Changing a nanobody against a bacterial tetratricopeptide repeat protein

The target, a bacterial tetratricopeptide repeat protein or possibly one domain of it: MPSSDLTARMYFDQGQTAFTRGDYSGAEEYFKKAVEKDPQYHEAHRFLAESFEKQGFAHRARNAWERLHRITRDTAEQAEIKKRIDAL

The starting binder, a nanobody of 120 residues: DVQLVESGGGLVQAGGSLGLSCAASGTSRIIGSMGWYRQAPGKQREMVATSFESGSALYADSAKGRFTISRDNAKNTVYLQMNSLKPEDTAVYYCNYHIMPSINHLEEYWGQGTQVTVSS

A model of the two together, with the target as the first chain:
């Protein structure tokens, strides 16, 4: 679930810090860097999608959730993501 | 310029404990990670523990349960508490910082190292 790439982890950590303080635009930038570094980084994709939702960017949020859905193999998680996509 | 200074190394009996510290000077920039690596004679340098800005941490399997990393962001200082030390922990321990001047740029800094020797 966490990335094994230290640089991706650093970007993710910075994104979470921004997200927690309500800086969703800044969080989005960091999470984008995390997923660029590790395209399989599930948590980073999830928080990127949530960052878009918090900003009211429904189309971008849907696209980010769809990317996460494509790399997700766990059935329960896939269903959860589908539900998030359908609600947008 | 960024300078890292390690301290706390030394000679200790197996089963004992040591605390390492490493302070960074010359920066007010975001420090993305503060961590410890070690290199034993004839071996490659390996990560021991890394602390991220949020306070979350990553440990090598060999360190889990025995070593604890912590950081004081106000002092730009990282600490490594090493308990239940074994002869195989004998190595030069290096602190390592990653600094992010911008989102697209990472700078890496290393200390000079501090020797830890664990006698049987």
């Amino acid at each position: 679930m966490p990335s094994s790439d230290l640089t991706a982890r650093m970007y993710f950590d910075q994104g979470q810090t921004a997200f927690t303080r309500g800086d969703y635009s800044g969080a989005e930038e960091y999470f984008k860097k995390a997923v660029e570094k590790d395209p399989q980084y599930h948590e980073a994709h999830r928080f990127l999608a949530e960052s878009f939702e918090k900003q009211g960017f429904a189309h971008r949020a849907r696209n980010a959730w769809e990317r996460l859905h494509r790399i997700t193999r766990d059935t329960a998680e896939q269903a959860e993501i589908k539900k998030r996509i359908d609600a947008l | 310029d960024v300078q890292l200074v390690e301290s706390g190394g030394g000679l200790v009996q197996a089963g004992g404990s040591l605390g390492l510290s490493c302070a960074a000077s010359g920066t007010s920039r975001i420090i993305g990670s503060m961590g410890w690596y070690r290199q034993a004679p004839g071996k490659q340098r390996e990560m021991v523990a890394t602390s991220f800005e949020s306070g979350s941490a990553l440990y090598a399997d060999s360190a889990k349960g025995r070593f604890t990393i912590s950081r004081d962001n106000a002092k730009n200082t990282v600490y490594l508490q090493m308990n239940s030390l074994k002869p195989e922990d004998t190595a030069v321990y290096y602190c390592n910082y990653h600094i992010m001047p911008s989102i697209n740029h990472l700078e890496e800094y290393w200390g000079q190292g501090t020797q830890v020797t664990v006698s049987s």

The site takes in the target's helical residues Leu6, Thr7, Arg9, Met10, Tyr11, Asp13, Gln14, Gln16, Thr17, Glu29, Tyr30 and Lys33, with loop residues Ser3 and Ser4. Numbering runs sequentially along each chain and follows no antibody scheme. All structures and effects on binding here come from computation, not from measurement. Each round changes the template, meaning the best binder so far, and is judged against it.

Round 1. What does p.Phe52Ile do in CDR2?

Prediction: It impairs binding. The binder's Phe52 lies against target Arg9, Met10 and Asp13, and with isoleucine the complex cannot be modelled reliably. A broad, flat ring probably covers this stretch of helix in a way that a smaller, branched side chain cannot. Phe52 stays.

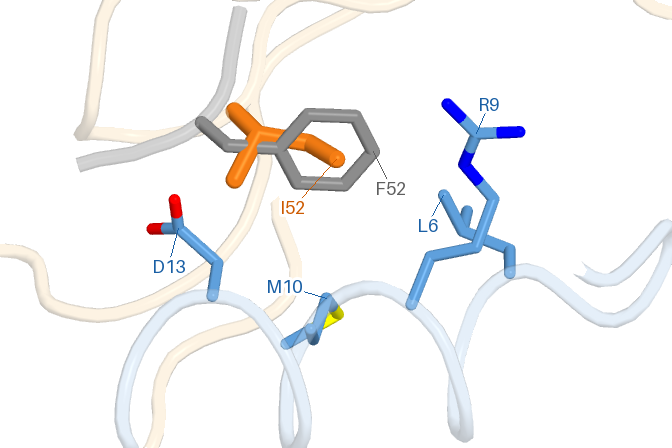
Close-up of p.Phe52Ile with target Leu6, Arg9, Met10 and Asp13, showing the old side chain in gray, the new one in orange and the target's residues in blue. These views use one predicted model apiece and draw its polar contacts as dashes; the text counts only contacts that most of the models share.

Round 2. How does p.Glu53Leu, also in CDR2, fare?

Prediction: The effect is negative. Binder Glu53 hydrogen-bonds to target Gln14 and, through a backbone bond, to Asp13. The leucine variant has no dependable pose. Its side chain cannot form hydrogen bonds, so losing the link to Gln14 is a plausible cause. The template is unchanged.

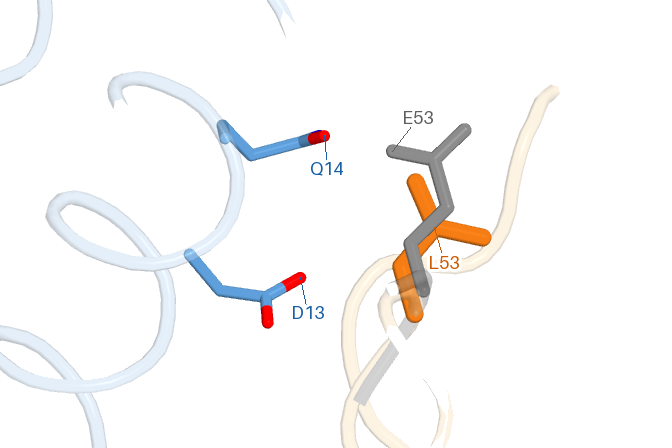
Close-up of p.Glu53Leu with target Asp13 and Gln14.

Round 3. What follows from p.Phe52Leu + p.Ser54Arg + p.Leu106Tyr?

Prediction: Binding weakens. In the template, Phe52 covers target Arg9, Met10 and Asp13, Ser54 hydrogen-bonds to Asp13, and Leu106 in CDR3 rests on Met10. No trustworthy arrangement emerges for the variant. Removing the ring echoes round 1, but the three changes cannot be separated, and none is kept.

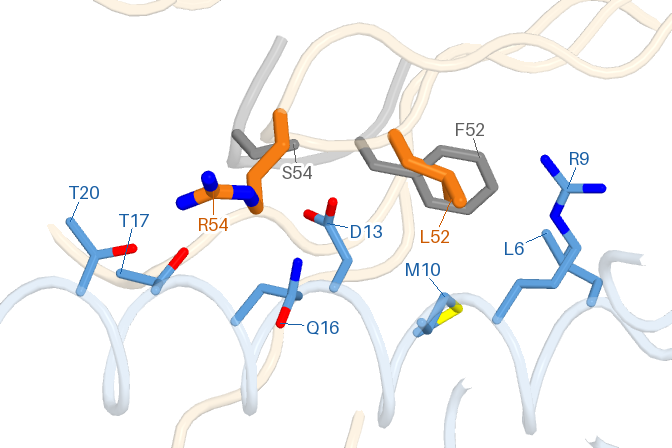
Close-up of p.Phe52Leu + p.Ser54Arg with target Arg9, Met10, Asp13, Gln16 and Thr17.

Round 4. What about p.Leu58Met in CDR2?

Prediction: It improves binding. Binder Leu58 only grazes target Leu6 and Arg9, whereas methionine settles against both and reaches Ser4. Binder Thr50 also gains contact with Leu6. The longer, unbranched side chain seems able to bend into space that leucine leaves empty. Met58 joins the template.

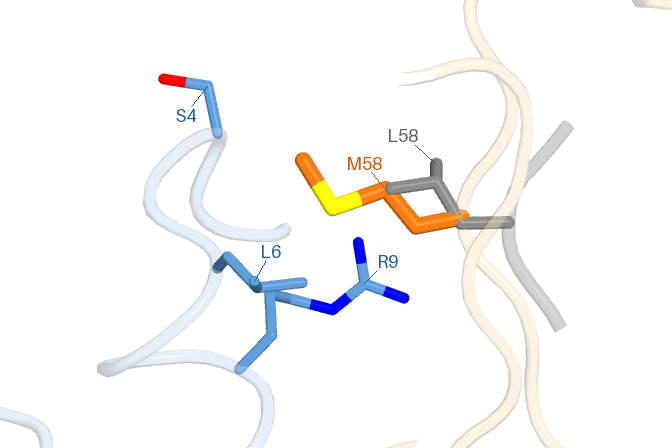
Close-up of p.Leu58Met with target Ser4, Leu6 and Arg9.

Round 5. What is the effect of p.Gly32Ile in CDR1?

Prediction: It is beneficial. Glycine has no side chain and only brushes target Met10 and Gln14, while isoleucine packs against both. Binder Met100 loses a contact with Met10, but filling the gap with a nonpolar group apparently outweighs that. Ile32 is carried forward.

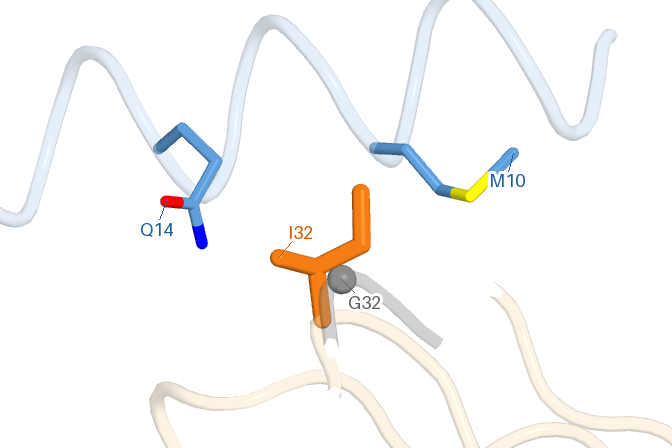
Close-up of p.Gly32Ile with target Met10 and Gln14.

Round 6. How does the template respond to p.Met58Phe?

Prediction: Binding is greatly weakened. In this template Met58 touches target Ser4 and Arg9, and phenylalanine keeps only Arg9. Binder Glu53 no longer sits close to the like charge of target Asp13, yet that brings no rescue. A rigid ring may fit this edge less well than a flexible chain, though the lost contact seems small for such a drop. Met58 remains.

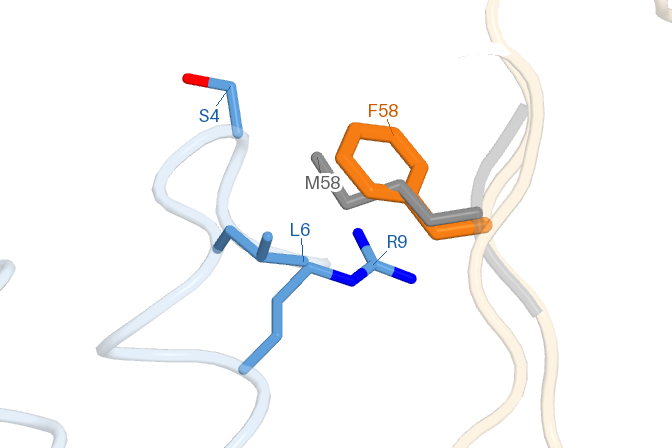
Close-up of p.Met58Phe with target Ser4, Leu6 and Arg9.

Round 7. What comes of p.Thr50Val + p.Ser54Thr + p.Ile103Tyr?

Prediction: The set is very harmful. Beforehand, binder Thr50 touches target Leu6 and Ser54 bonds to Asp13. Ile103 in CDR3 nestles against target Glu29, Tyr30 and Lys33, with a backbone hydrogen bond to Tyr11. The variant cannot be placed with confidence. Tyrosine may be too bulky at 103, but no change is isolated, and all are dropped.

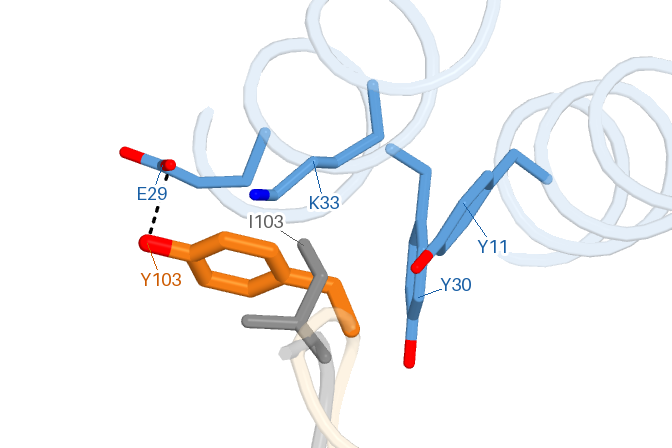
Close-up of p.Ile103Tyr with target Tyr11, Glu29, Tyr30 and Lys33.

Round 8. How does p.Phe52Thr + p.Ser54Arg + p.Ser56Leu compare with the template?

Prediction: The effect is strongly negative. Binder Phe52 by now spans target Leu6, Arg9, Met10 and Asp13, Ser54 bonds to Asp13, and Ser56 only skims Arg9 and Asp13. The altered CDR2 yields no reliable complex. Small, polar threonine is an unlikely substitute for the ring, although the other changes may contribute. The template stands.

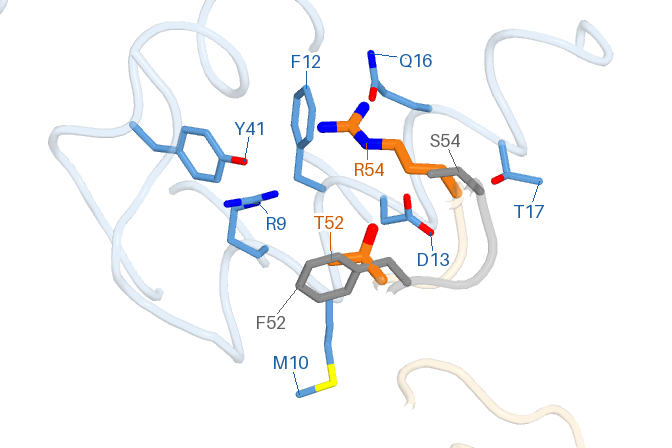
Close-up of p.Phe52Thr + p.Ser54Arg, laid onto the template's pose, with target Arg9, Met10, Asp13, Gln16 and Thr17.

Round 9. What does p.Phe52Tyr do?

Prediction: It impairs binding severely. Tyrosine merely adds a hydroxyl to the ring that lies on target Leu6, Arg9, Met10 and Asp13, yet the pose becomes uncertain. The hydroxyl may lack room or a bonding partner. Being aromatic is evidently not enough, and Phe52 is retained.

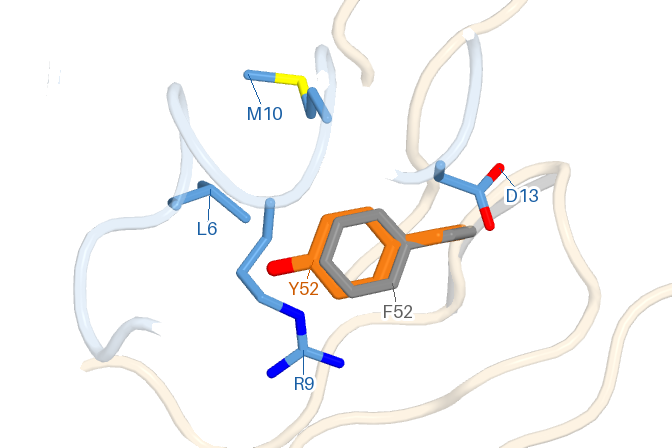
Close-up of p.Phe52Tyr, laid onto the template's pose, with target Leu6, Arg9, Met10 and Asp13.

Round 10. What happens with p.Phe52Trp + p.Ser54Arg + p.Ile103Arg?

Prediction: The combination is highly deleterious. It enlarges the ring over target Met10, replaces the serine bonded to Asp13, and puts a positive charge where binder Ile103 meets target Glu29, Tyr30 and Lys33. No credible pose results. Crowding at 52 or repulsion from Lys33 could be responsible, but neither is tested alone. Nothing is adopted.

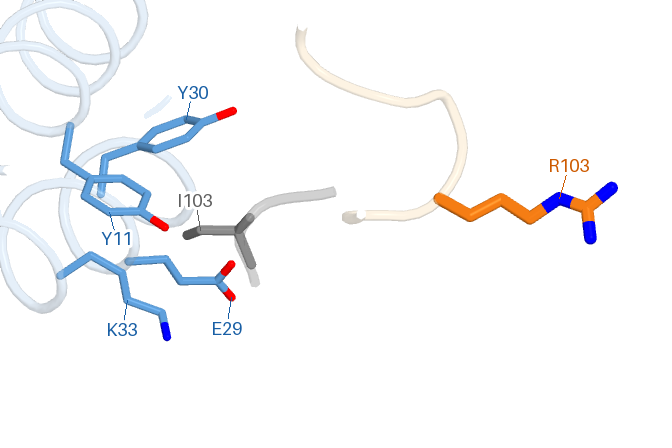
Close-up of p.Ile103Arg, laid onto the template's pose, with target Tyr11, Glu29, Tyr30 and Lys33.

Round 11. And p.Ser54Arg by itself?

Prediction: It is neutral. Arginine keeps the backbone hydrogen bond to target Asp13 and loses serine's other bond to it, packing instead along Asp13, Gln16 and Thr17. The exchange seems to balance, so the template keeps Ser54. This suggests that the losses in rounds 3, 8 and 10 owe more to the accompanying changes, which always include replacing Phe52.

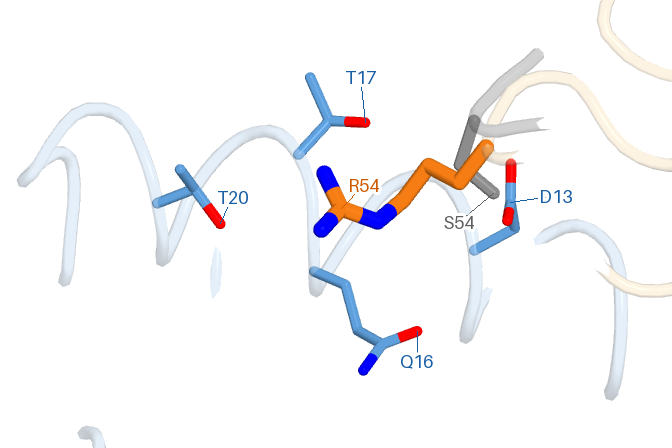
Close-up of p.Ser54Arg with target Asp13, Gln16, Thr17 and Thr20.

Round 12. How does p.His98Leu in CDR3 fare?

Prediction: It is very harmful. Binder His98 rests on target Met10, and with leucine the binder has no well-supported position. Leucine would ordinarily suit a methionine neighbor, so the contact does not explain the result. Histidine's flat shape or polar nitrogens may matter, and it stays.

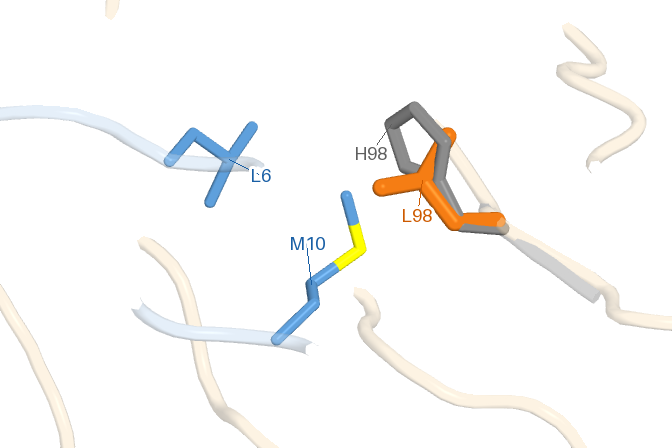
Close-up of p.His98Leu, laid onto the template's pose, with target Leu6 and Met10.

Round 13. What is the result of p.Phe52Gly + p.Ser54Ala + p.Leu106Lys?

Prediction: Binding weakens sharply. The binder gives up its ring over target Leu6, Arg9, Met10 and Asp13 and its hydroxyl beside Asp13, and a charged side chain replaces the leucine on Met10. The complex cannot be modelled convincingly. Any of these could hurt, and the template takes none.

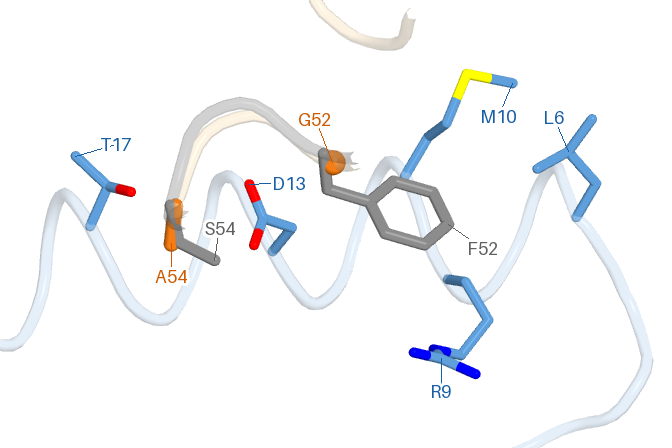
Close-up of p.Phe52Gly + p.Ser54Ala, laid onto the template's pose, with target Leu6, Arg9, Met10, Asp13 and Thr17.

Round 14. What about p.Ser33Glu in CDR1?

Prediction: The effect is heavily negative. Binder Ser33 sits against target Met10, and the glutamate variant finds no secure pose. A longer, charged side chain probably crowds this spot or is costly to bury beside methionine. Ser33 is kept.

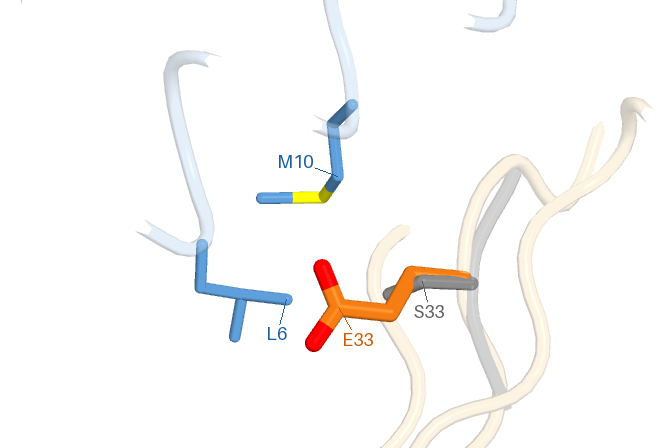
Close-up of p.Ser33Glu, laid onto the template's pose, with target Leu6 and Met10.

Round 15. What does p.Ile32Leu do?

Prediction: It impairs binding greatly. Leucine touches target Met10 and Gln14 just as isoleucine does, so the contacts leave the drop unexplained. Isoleucine branches closer to the backbone, which may give a closer fit or a better shape to CDR1. The template keeps Ile32.

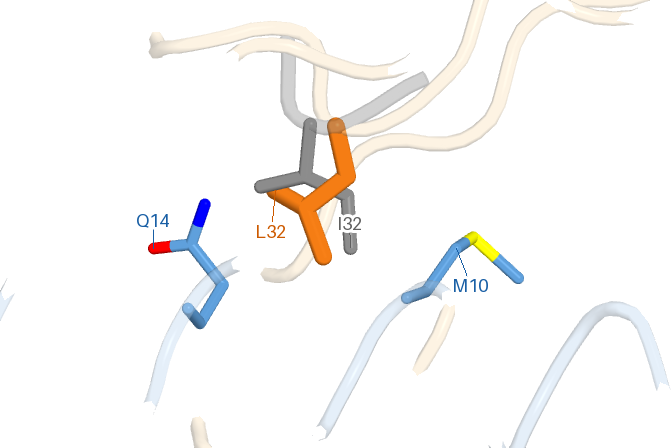
Close-up of p.Ile32Leu with target Met10 and Gln14.

Round 16. How does p.Ser54Thr + p.Asn104Asp + p.Leu106Ile perform?

Prediction: Together they strengthen binding. Binder Thr54 preserves serine's hydrogen bonds to target Asp13 and adds packing against it. In CDR3, Asp104 turns asparagine's hydrogen bond with target Lys33 into a salt bridge, and Ile106 reaches Tyr11 as well as Met10. Each keeps an existing interaction and builds on it, but none can be credited alone. All three enter the template.

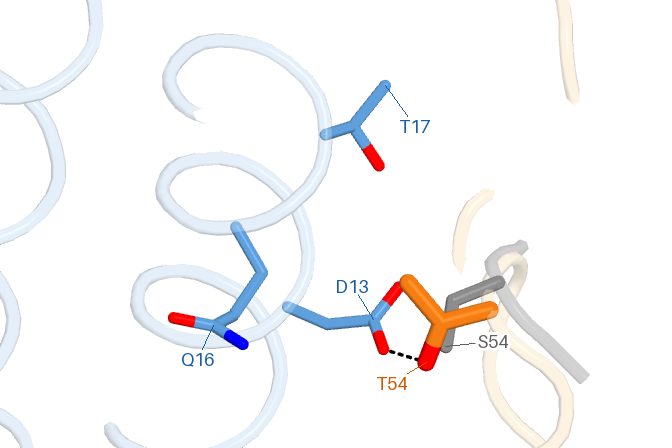
Close-up of p.Ser54Thr with target Asp13, Gln16 and Thr17.

Round 17. What is the effect of p.Ile103Trp?

Prediction: It is strongly deleterious. Tryptophan still touches target Tyr30 and Lys33, but loses isoleucine's contact with Glu29 and the backbone hydrogen bond to Tyr11. The large ring probably displaces the loop, which would also fit the tyrosine and arginine variants of rounds 7 and 10. Ile103 stays.

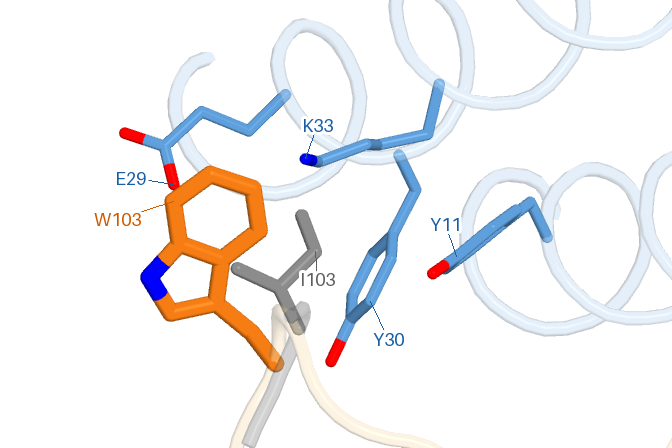
Close-up of p.Ile103Trp with target Tyr11, Glu29, Tyr30 and Lys33.

The best design is the template from round 16, carrying p.Gly32Ile + p.Ser54Thr + p.Leu58Met + p.Asn104Asp + p.Leu106Ile. It is predicted to bind far better than the starting binder, with a confidently modelled interface.

Its sequence: DVQLVESGGGLVQAGGSLGLSCAASGTSRIIISMGWYRQAPGKQREMVATSFETGSAMYADSAKGRFTISRDNAKNTVYLQMNSLKPEDTAVYYCNYHIMPSIDHIEEYWGQGTQVTVSS

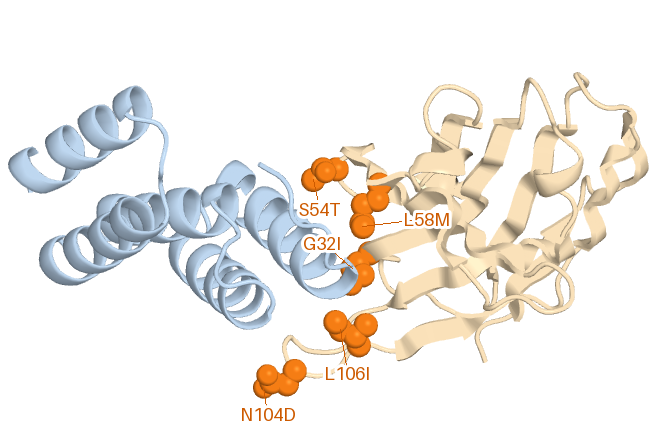
The whole final complex, with the target in pale blue, the binder in pale orange and the side chains that differ from the start as orange spheres.

The predictions favor a close-fitting, largely nonpolar surround for target Met10, made by binder Ile32, Ser33, Phe52, His98 and Ile106. Phenylalanine at 52 is in every favored design, and isoleucine is preferred at 32, histidine at 98 and a small, uncharged residue at 33. Toward target Ser4, Leu6 and Arg9, they favor flexible methionine at binder position 58, alongside Thr50 and a backbone hydrogen bond from Ala57 to Arg9.

Around target Asp13 and Gln14, the predictions favor hydrogen bonding: glutamate at binder position 53, despite the like charge nearby, and threonine at the more tolerant 54. In CDR3, the favored design sets Met100 against target Tyr11, compact Ile103 against Glu29, Tyr30 and Lys33, and acidic Asp104 opposite Lys33. Support for Thr54, Asp104 and Ile106 applies to them as a set.

The changes to avoid, by these predictions, are replacing Phe52, putting large rings at 58 or 103, placing glutamate at 33, and substituting leucine at 32, 53 or 98.